Designing a minibinder for the edge of an LptC sheet

A tryptophan stands out at this site, its broad ring sitting beside a second tryptophan and a valine, close to a long beta strand. The target is LptC, the periplasmic protein of the LPS export ABC transporter, from a Paludibacteraceae bacterium. Every structure and outcome here is computed, with no affinity measurement behind it.

Target sequence: MNLTRLNYRHAAATLGVAAVCVFASCSDGNQTVDSVTDRAKTPSLRALDVHTVISDSGVTRYRMNAGEWLVYDKAEEPYWDFPKGIHLEKFTPQLDIDAELRSKYAIYYDRKKFWELHDSVHAKNLNGEQFECKSLFWDETQELVFSDDTITIKQANKTIVGKGFKSNQSLTKYEIRNVMGVFPVSE

Starting binder: QPSEESREAVQALVAAALGLSVEIDVSARELEFRYGGRTLELNVPDELSAEQREAAREFVREMQR

A model of the two together, with the target as the first chain:
């Protein structure tokens, strides 16, 4: 038996602290400090079946629902990961929902204020127009929503299919780079 | 419904973990916070015990150092 077991005795010397952590549900709190690389791959927050309301000066700005939310604040570029997808609602200053976004996967780079939504992306504006694509990007700083993929836009009486999309954040003023077809909605 | 004290403890933890200055209101079935090699697990919307609320305050203080 050698000095390797002194690590357990050092950890045992902190059992008073460990006992406090056990009462506070800190069962892993006596672990040695992980390397910087290990911290970058470990989320600082993990939430399951989360519902979040974000407000500014008492005025609701966003509502978010997700099956899983992981915050990697120690990564080289900090980000939020949504492996079970996301549902986002954006509000006007008058508290009307002016945009709604869903996807089966999302990632948010919180320093850049930049969303990536992937896998079965669906969006809706306040006019009832619906937008569908494989990937959609939202730059909050530039106030821009865009995609380089095929997009389907469903209006009350027609469907537009195109490739390449650029829009304001409310999805009410948009351009389609290459329109591929316009189809009437059957009754 | 959890008490105001429980909701405030959870909001403080989330705000500290995110480094946000904006108002954020979070509810979730399960929350896990990791900081400085320590872990705090909470089941929300359940009422937090006094011990859990104290642990949350300690965690916030450590995150803000």
């Amino acid at each position: 038996m050698n000095l390797t077991r002194l690590n357990y005795r050092h950890a045992a010397a902190t059992l008073g602290v460990a006992a406090v952590c056990v009462f506070a549900s800190c069962s892993d709190g006596n672990q040695t400090v992980d390397s910087v690389t290990d911290r970058a791959k470990t989320p600082s927050l993990r939430a399951l079946d989360v519902h979040t309301v974000i407000s500014d000066s008492g005025v609701t700005r966003y509502r978010m629902n997700a099956g899983e939310w992981l915050v990697y604040d120690k990564a080289e570029e900090p980000y939020w990961d949504f492996p079970k997808g996301i549902h986002l609602e954006k509000f006007t200053p008058q508290l009307d929902i002016d945009a709604e976004l869903r996807s089966k996967y999302a990632i948010y780079y919180d320093r850049k204020k930049f969303w990536e939504l992937h896998d079965s992306v669906h969006a809706k504006n306040l006019n009832g127009e619906q937008f569908e694509c494989k990937s959609l990007f939202w730059d909050e700083t530039q106030e821009l929503v865009f995609s380089d993929d095929t997009i389907t836009i469903k209006q009350a009486n027609k469907t537009i299919v195109g490739k390449g999309f650029k829009s304001n954040q409310s999805l009410t003023k948009y351009e389609i780079r290459n329109v591929m077809g316009v189809f009437p909605v059957s009754e | 419904q959890p008490s105001e004290e429980s909701r405030e403890a959870v909001q403080a933890l989330v705000a500290a973990a995110l480094g946000l200055s904006v108002e954020i209101d979070v509810s979730a079935r399960e929350l896990e916070f990791r900081y400085g090699g320590r872990t705090l697990e909470l089941n929300v919307p359940d009422e937090l015990s006094a011990e859990q609320r104290e642990a949350a305050r300690e965690f916030v203080r450590e995150m803000q150092r």

The 65-residue binder pairs its first strand with target residues S44 to S55, while its first helix reaches the tryptophans, W69 and W80. Each mutant is built on and compared with the reference, the best design so far.

1. What happens with L to F at position 18, E to L at 30, E to D at 32 and E to D at 41? Binder L18 rests against target W69, V71 and W80. E30 and E32 pair through their backbones with target L48 and R46, and E41 has no lasting contact. Prediction: the modelled interface deteriorates sharply, leaving no reliable placement. Phenylalanine may crowd the tryptophans, but no single mutation can be blamed.

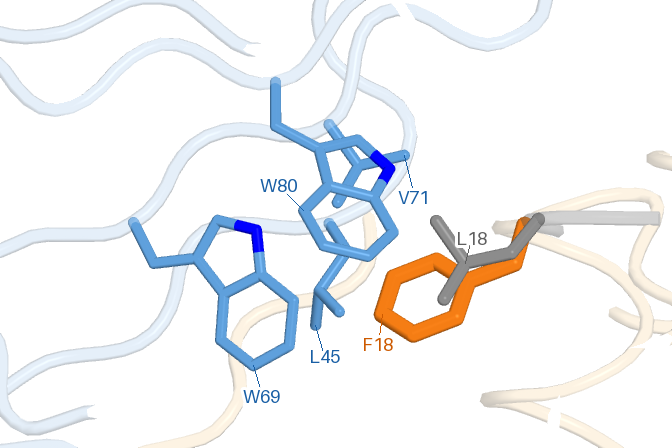
L to F at position 18 near target W69, V71 and W80, with the old side chain gray, the new one orange and target residues blue. Each close-up shows one of several predicted models, with close polar atoms joined by dashes; the text counts only contacts that most of the models share.

2. What about L to I at position 18 alone, in the helix facing those tryptophans? Prediction: affinity rises, and this mutant becomes the reference. I18 touches the same target residues, but the binder shifts, losing the contact of its V26 with target T52 and the packing of its R29 against target D49. Isoleucine branches closer to the backbone, which may suit this hydrophobic patch.

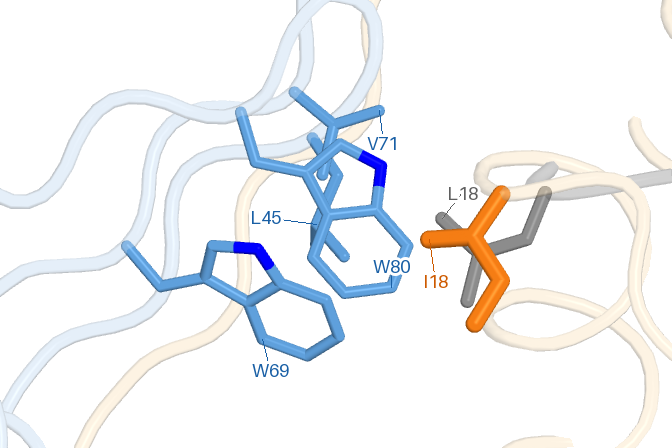
L to I at position 18, with target L45, W69, V71 and W80.

3. How does the first strand take D to E at position 25 and S to R at 27? Their backbones pair with target V53 and H51, and D25 also forms a backbone hydrogen bond to target T52. Prediction: the modelled interface improves, so both mutations are kept. The binder moves, retaining both pairings but not the T52 bond. The contacts don't explain the gain, though glutamate and arginine generally suit strands better than aspartate does.

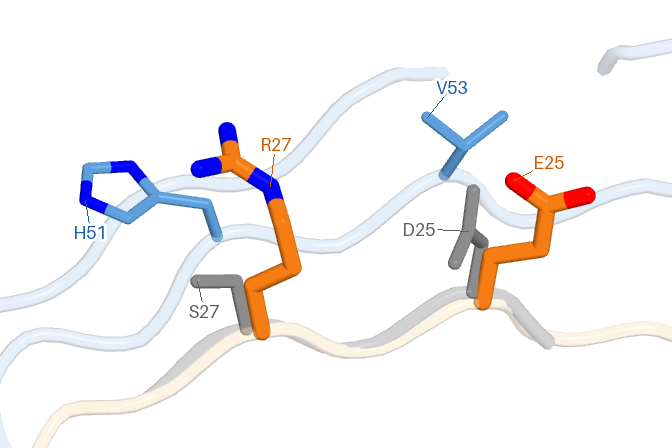
D to E at position 25 and S to R at 27, with target H51 and V53.

4. What follows from R to E at position 38 and L to N at 42? Both lie in the binder's second strand, without steady target contacts. Prediction: affinity falls steeply, and the binder finds no dependable position. Reversing a charge or replacing a hydrophobic residue with a polar one might unsettle its own sheet.

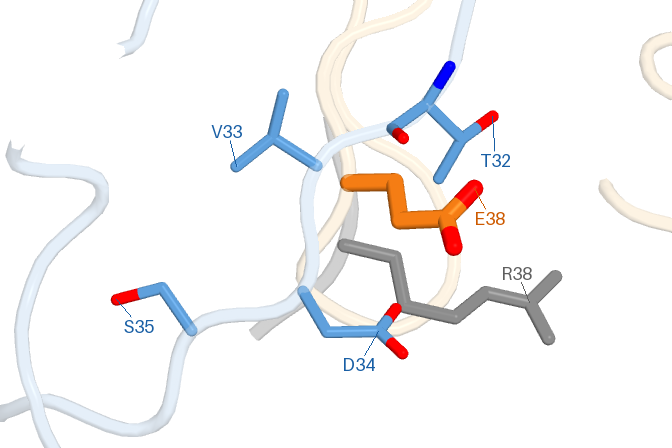
R to E at position 38, with target T32, V33, D34 and S35.

5. What of E to D at position 25, R to G at 27, R to V at 38 and F to D at 59? E25 and R27 pair with target V53 and H51; R38 and the second helix's F59 have no regular target partner. Prediction: a large deterioration, with no trustworthy model of the complex. Glycine could loosen the strand, and aspartate at 59 could disturb the binder's core.

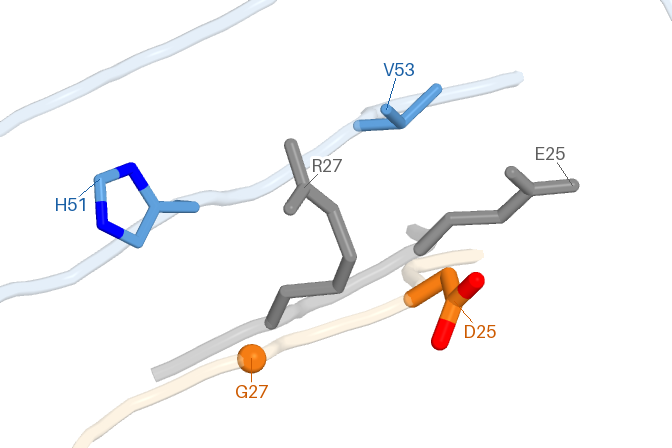
R to G at position 27 and E to D at 25, with target H51 and V53.

6. How do I to L at position 24 and F to T at 33 fare? In the first strand, I24 lies against target T52 and I54, and F33 against target L45. Prediction: the modelled interface is much worse, and docking becomes uncertain. Losing the aromatic ring is the more drastic change and a plausible, unisolated cause.

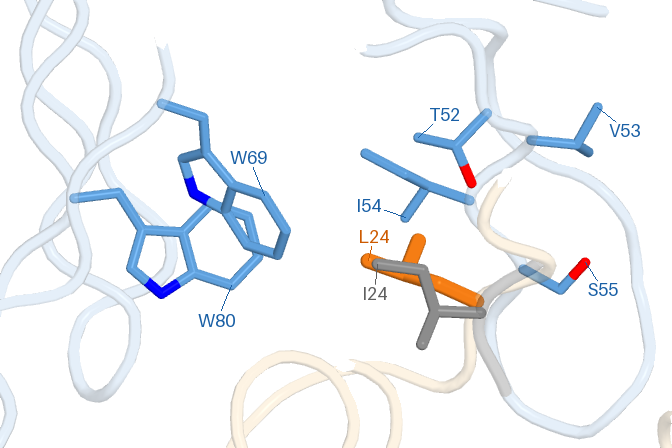
I to L at position 24, with target T52, I54, W69 and W80.

7. What does G to H at position 37 do? This loop glycine has no persistent target contact. Prediction: affinity falls a long way. The binder shifts, and histidine finds no steady partner either. The turn between the strands may need a backbone shape that glycine adopts most easily.

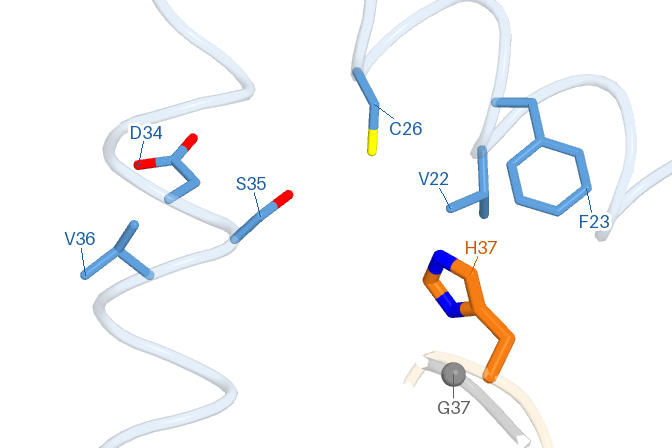
G to H at position 37, with target V22, F23, C26 and D34.

8. What comes of E to S at position 23, E to W at 25, R to L at 27 and N to H at 43? Loop residue E23 pairs with target S55 and hydrogen-bonds to the backbone of target G58. E25 and R27 pair with target V53 and H51, while N43 stays clear. Prediction: the modelled interface deteriorates severely, with no credible arrangement. Serine may be too short to reach the target loop, among other possible causes.

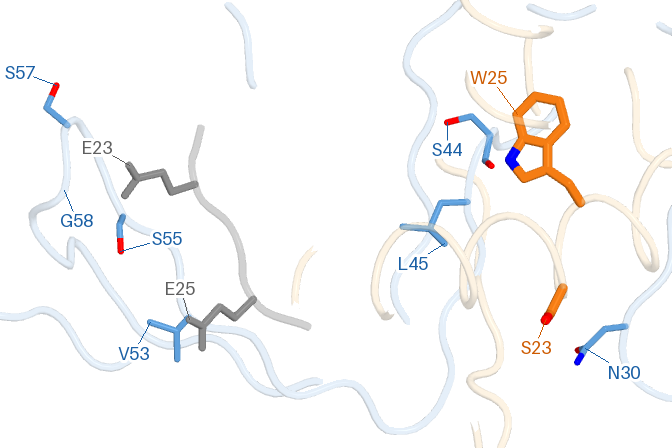
E to S at position 23 and E to W at 25, with target V53, S55 and G58.

9. What about E to D at position 23, R to M at 29, E to R at 32 and N to W at 43? E23 holds target S55 and G58, R29 forms a salt bridge with target D49, E32 pairs with target R46, and N43 has no steady partner. Prediction: affinity drops heavily, and no convincing complex emerges. Methionine cannot form the salt bridge, and arginine at 32 may repel target R46.

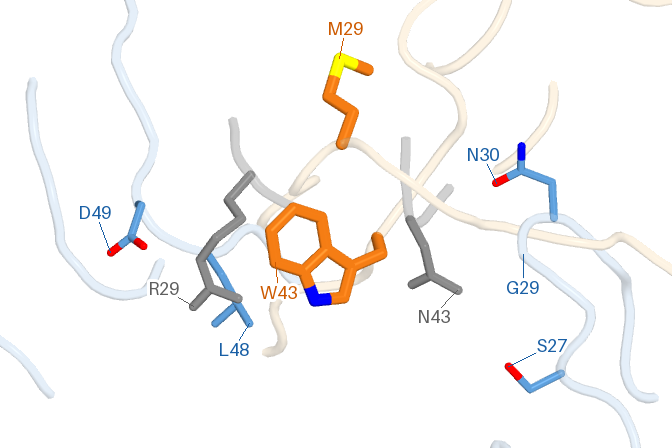
N to W at position 43 and R to M at 29, with target N30, L48 and D49.

10. How does the binder respond to I to T at position 24 and R to A at 34? I24 contacts target T52 and I54; R34 leans on target T42 and pairs with target S44. Prediction: the modelled interface worsens greatly, leaving the binder's position unresolved. Both replacements are smaller, so packing may suffer at either end of the strand.

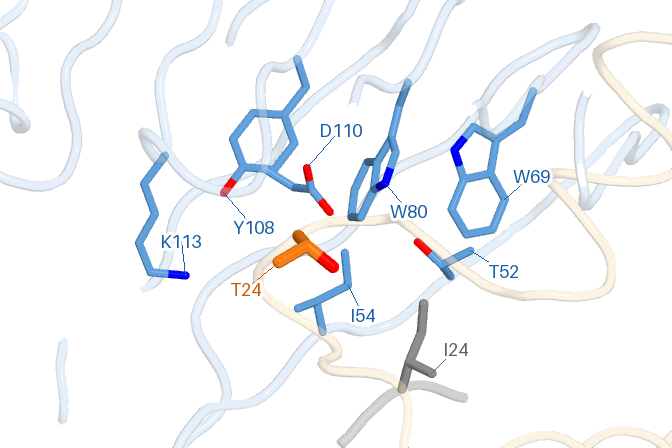
I to T at position 24, with target T52, I54, W69 and W80.

11. What happens with E to Q at position 30, L to N at 31, E to Q at 32 and L to S at 48? E30, L31 and E32 run alongside target L48, A47 and R46. The binder's own L48, in a loop, makes no lasting contact. Prediction: affinity falls sharply, without a reliable docking. Removing two charges and two hydrophobic side chains could hurt both interface and fold.

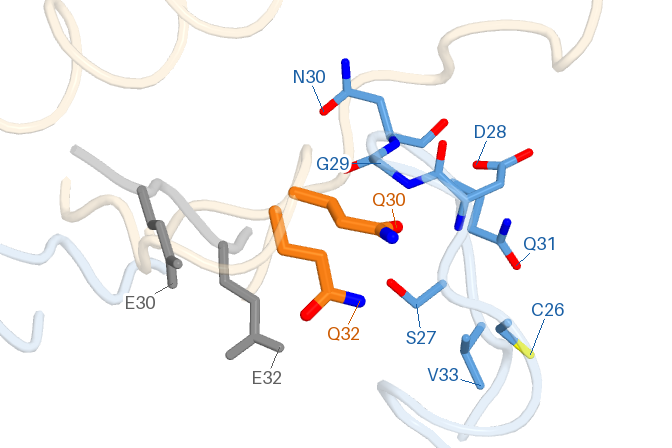
E to Q at positions 32 and 30, with target D28, G29, N30 and Q31.

12. What about A to M at position 28? This strand alanine sits against target V50. Prediction: the modelled interface deteriorates. Methionine touches target A47 as well as V50, but the binder is displaced. The added bulk probably costs more in fit than the extra contact returns.

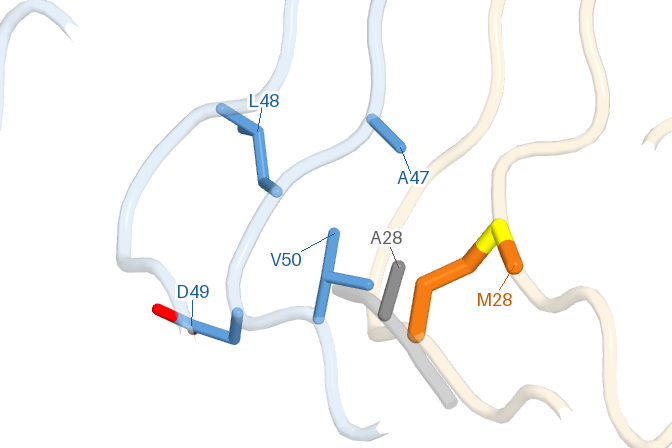
A to M at position 28, with target A47, L48, D49 and V50.

13. What results from L to Y at position 20, I to L at 24, Y to H at 35 and T to V at 39? Loop residue L20 touches target W80, I24 touches target T52 and I54, Y35 touches target K74, and T39 has no steady contact. Prediction: affinity rises, and all four mutations carry forward. Y20 hydrogen-bonds to target D110 and lies against it and R111. L24 keeps the old partners; H35 and V39 have none. As the binder shifts, its I18 gains a backbone hydrogen bond to target R111, and its E23 bonds to the backbone of target S57. Tyrosine's polar tip may help, though credit is shared. Leucine at 24 is tolerated here, casting more suspicion on threonine at 33 in mutant 6.

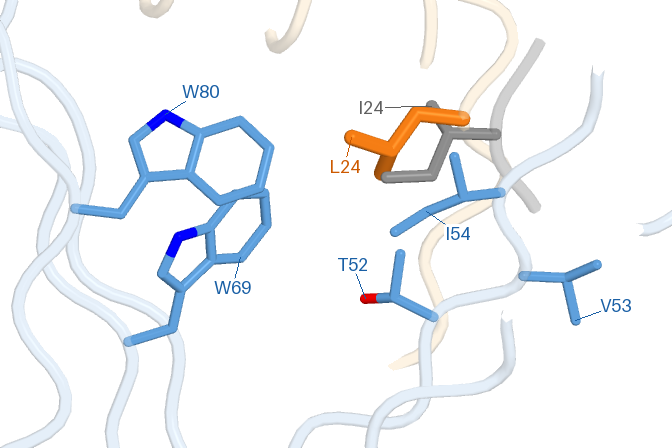
I to L at position 24, with target T52, I54, W69 and W80.

14. How do Q to S at position 1 and M to E at 63 play out? Neither the chain's tip nor this second-helix methionine steadily touches the target. Prediction: a major deterioration, with no dependable placement. Contacts offer no explanation; glutamate might disrupt the helix's packing.

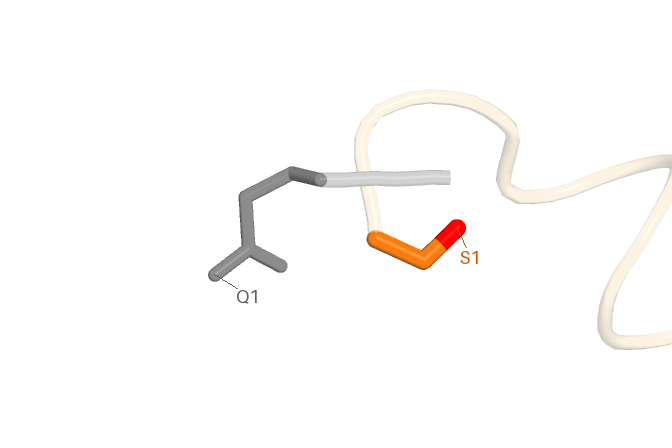
Q to S at position 1, with no target residue close enough to draw.

15. What of Y to F at position 20, L to I at 24, R to S at 29 and L to N at 40? Y20 meets target D110 and R111, L24 meets target T52 and I54, and R29 bridges to target D49. L40, in the second strand, has no regular contact. Prediction: affinity falls drastically, and the complex is poorly defined. Losing tyrosine's hydroxyl, the salt bridge or a hydrophobic sheet residue could each contribute.

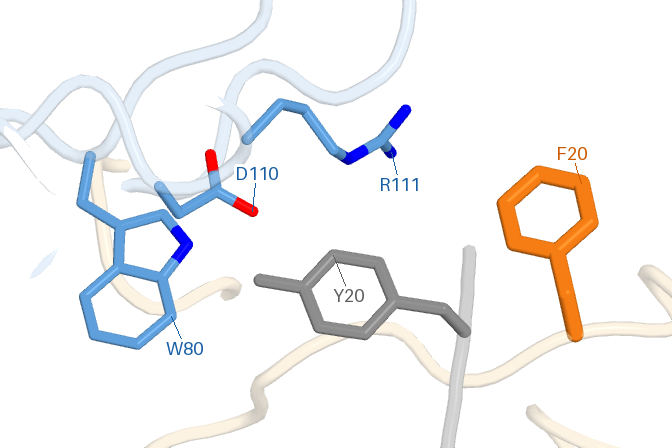
Y to F at position 20, with target W80, D110 and R111.

The best design is mutant 13, which also carries the mutations of mutants 2 and 3. Its interface is modelled with confidence and predicted to be far better than the starting one.

Final binder: QPSEESREAVQALVAAAIGYSVELEVRARELEFRHGGRVLELNVPDELSAEQREAAREFVREMQR

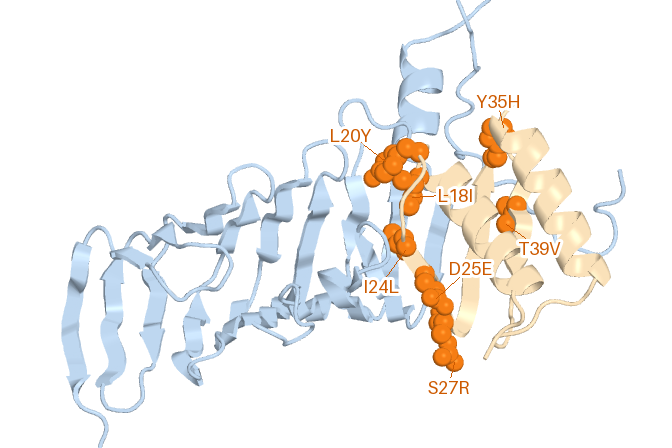
The final complex, with the target pale blue, the binder pale orange and side chains that differ from the start as orange spheres.

The predictions favor a binder strand, positions 23 to 34, whose backbone pairs along target S44 to S55. Single mutations support isoleucine over leucine at binder position 18, beside target W80, a small residue at 28 against target V50, and glycine in the turn at 37.

Other preferences rest on grouped mutations. The favored binder has hydrophobic side chains at 24, 31 and 33, facing target I54, A47 and L45, and long charged ones at 25 and 27. Its polar anchors are Y20 at target D110, E23 at the target's S57 and G58 loop, and R29 at target D49. The models argue against bulk at 28, stripping away those anchors, and making the binder's hydrophobic residues polar, even where they don't touch the target.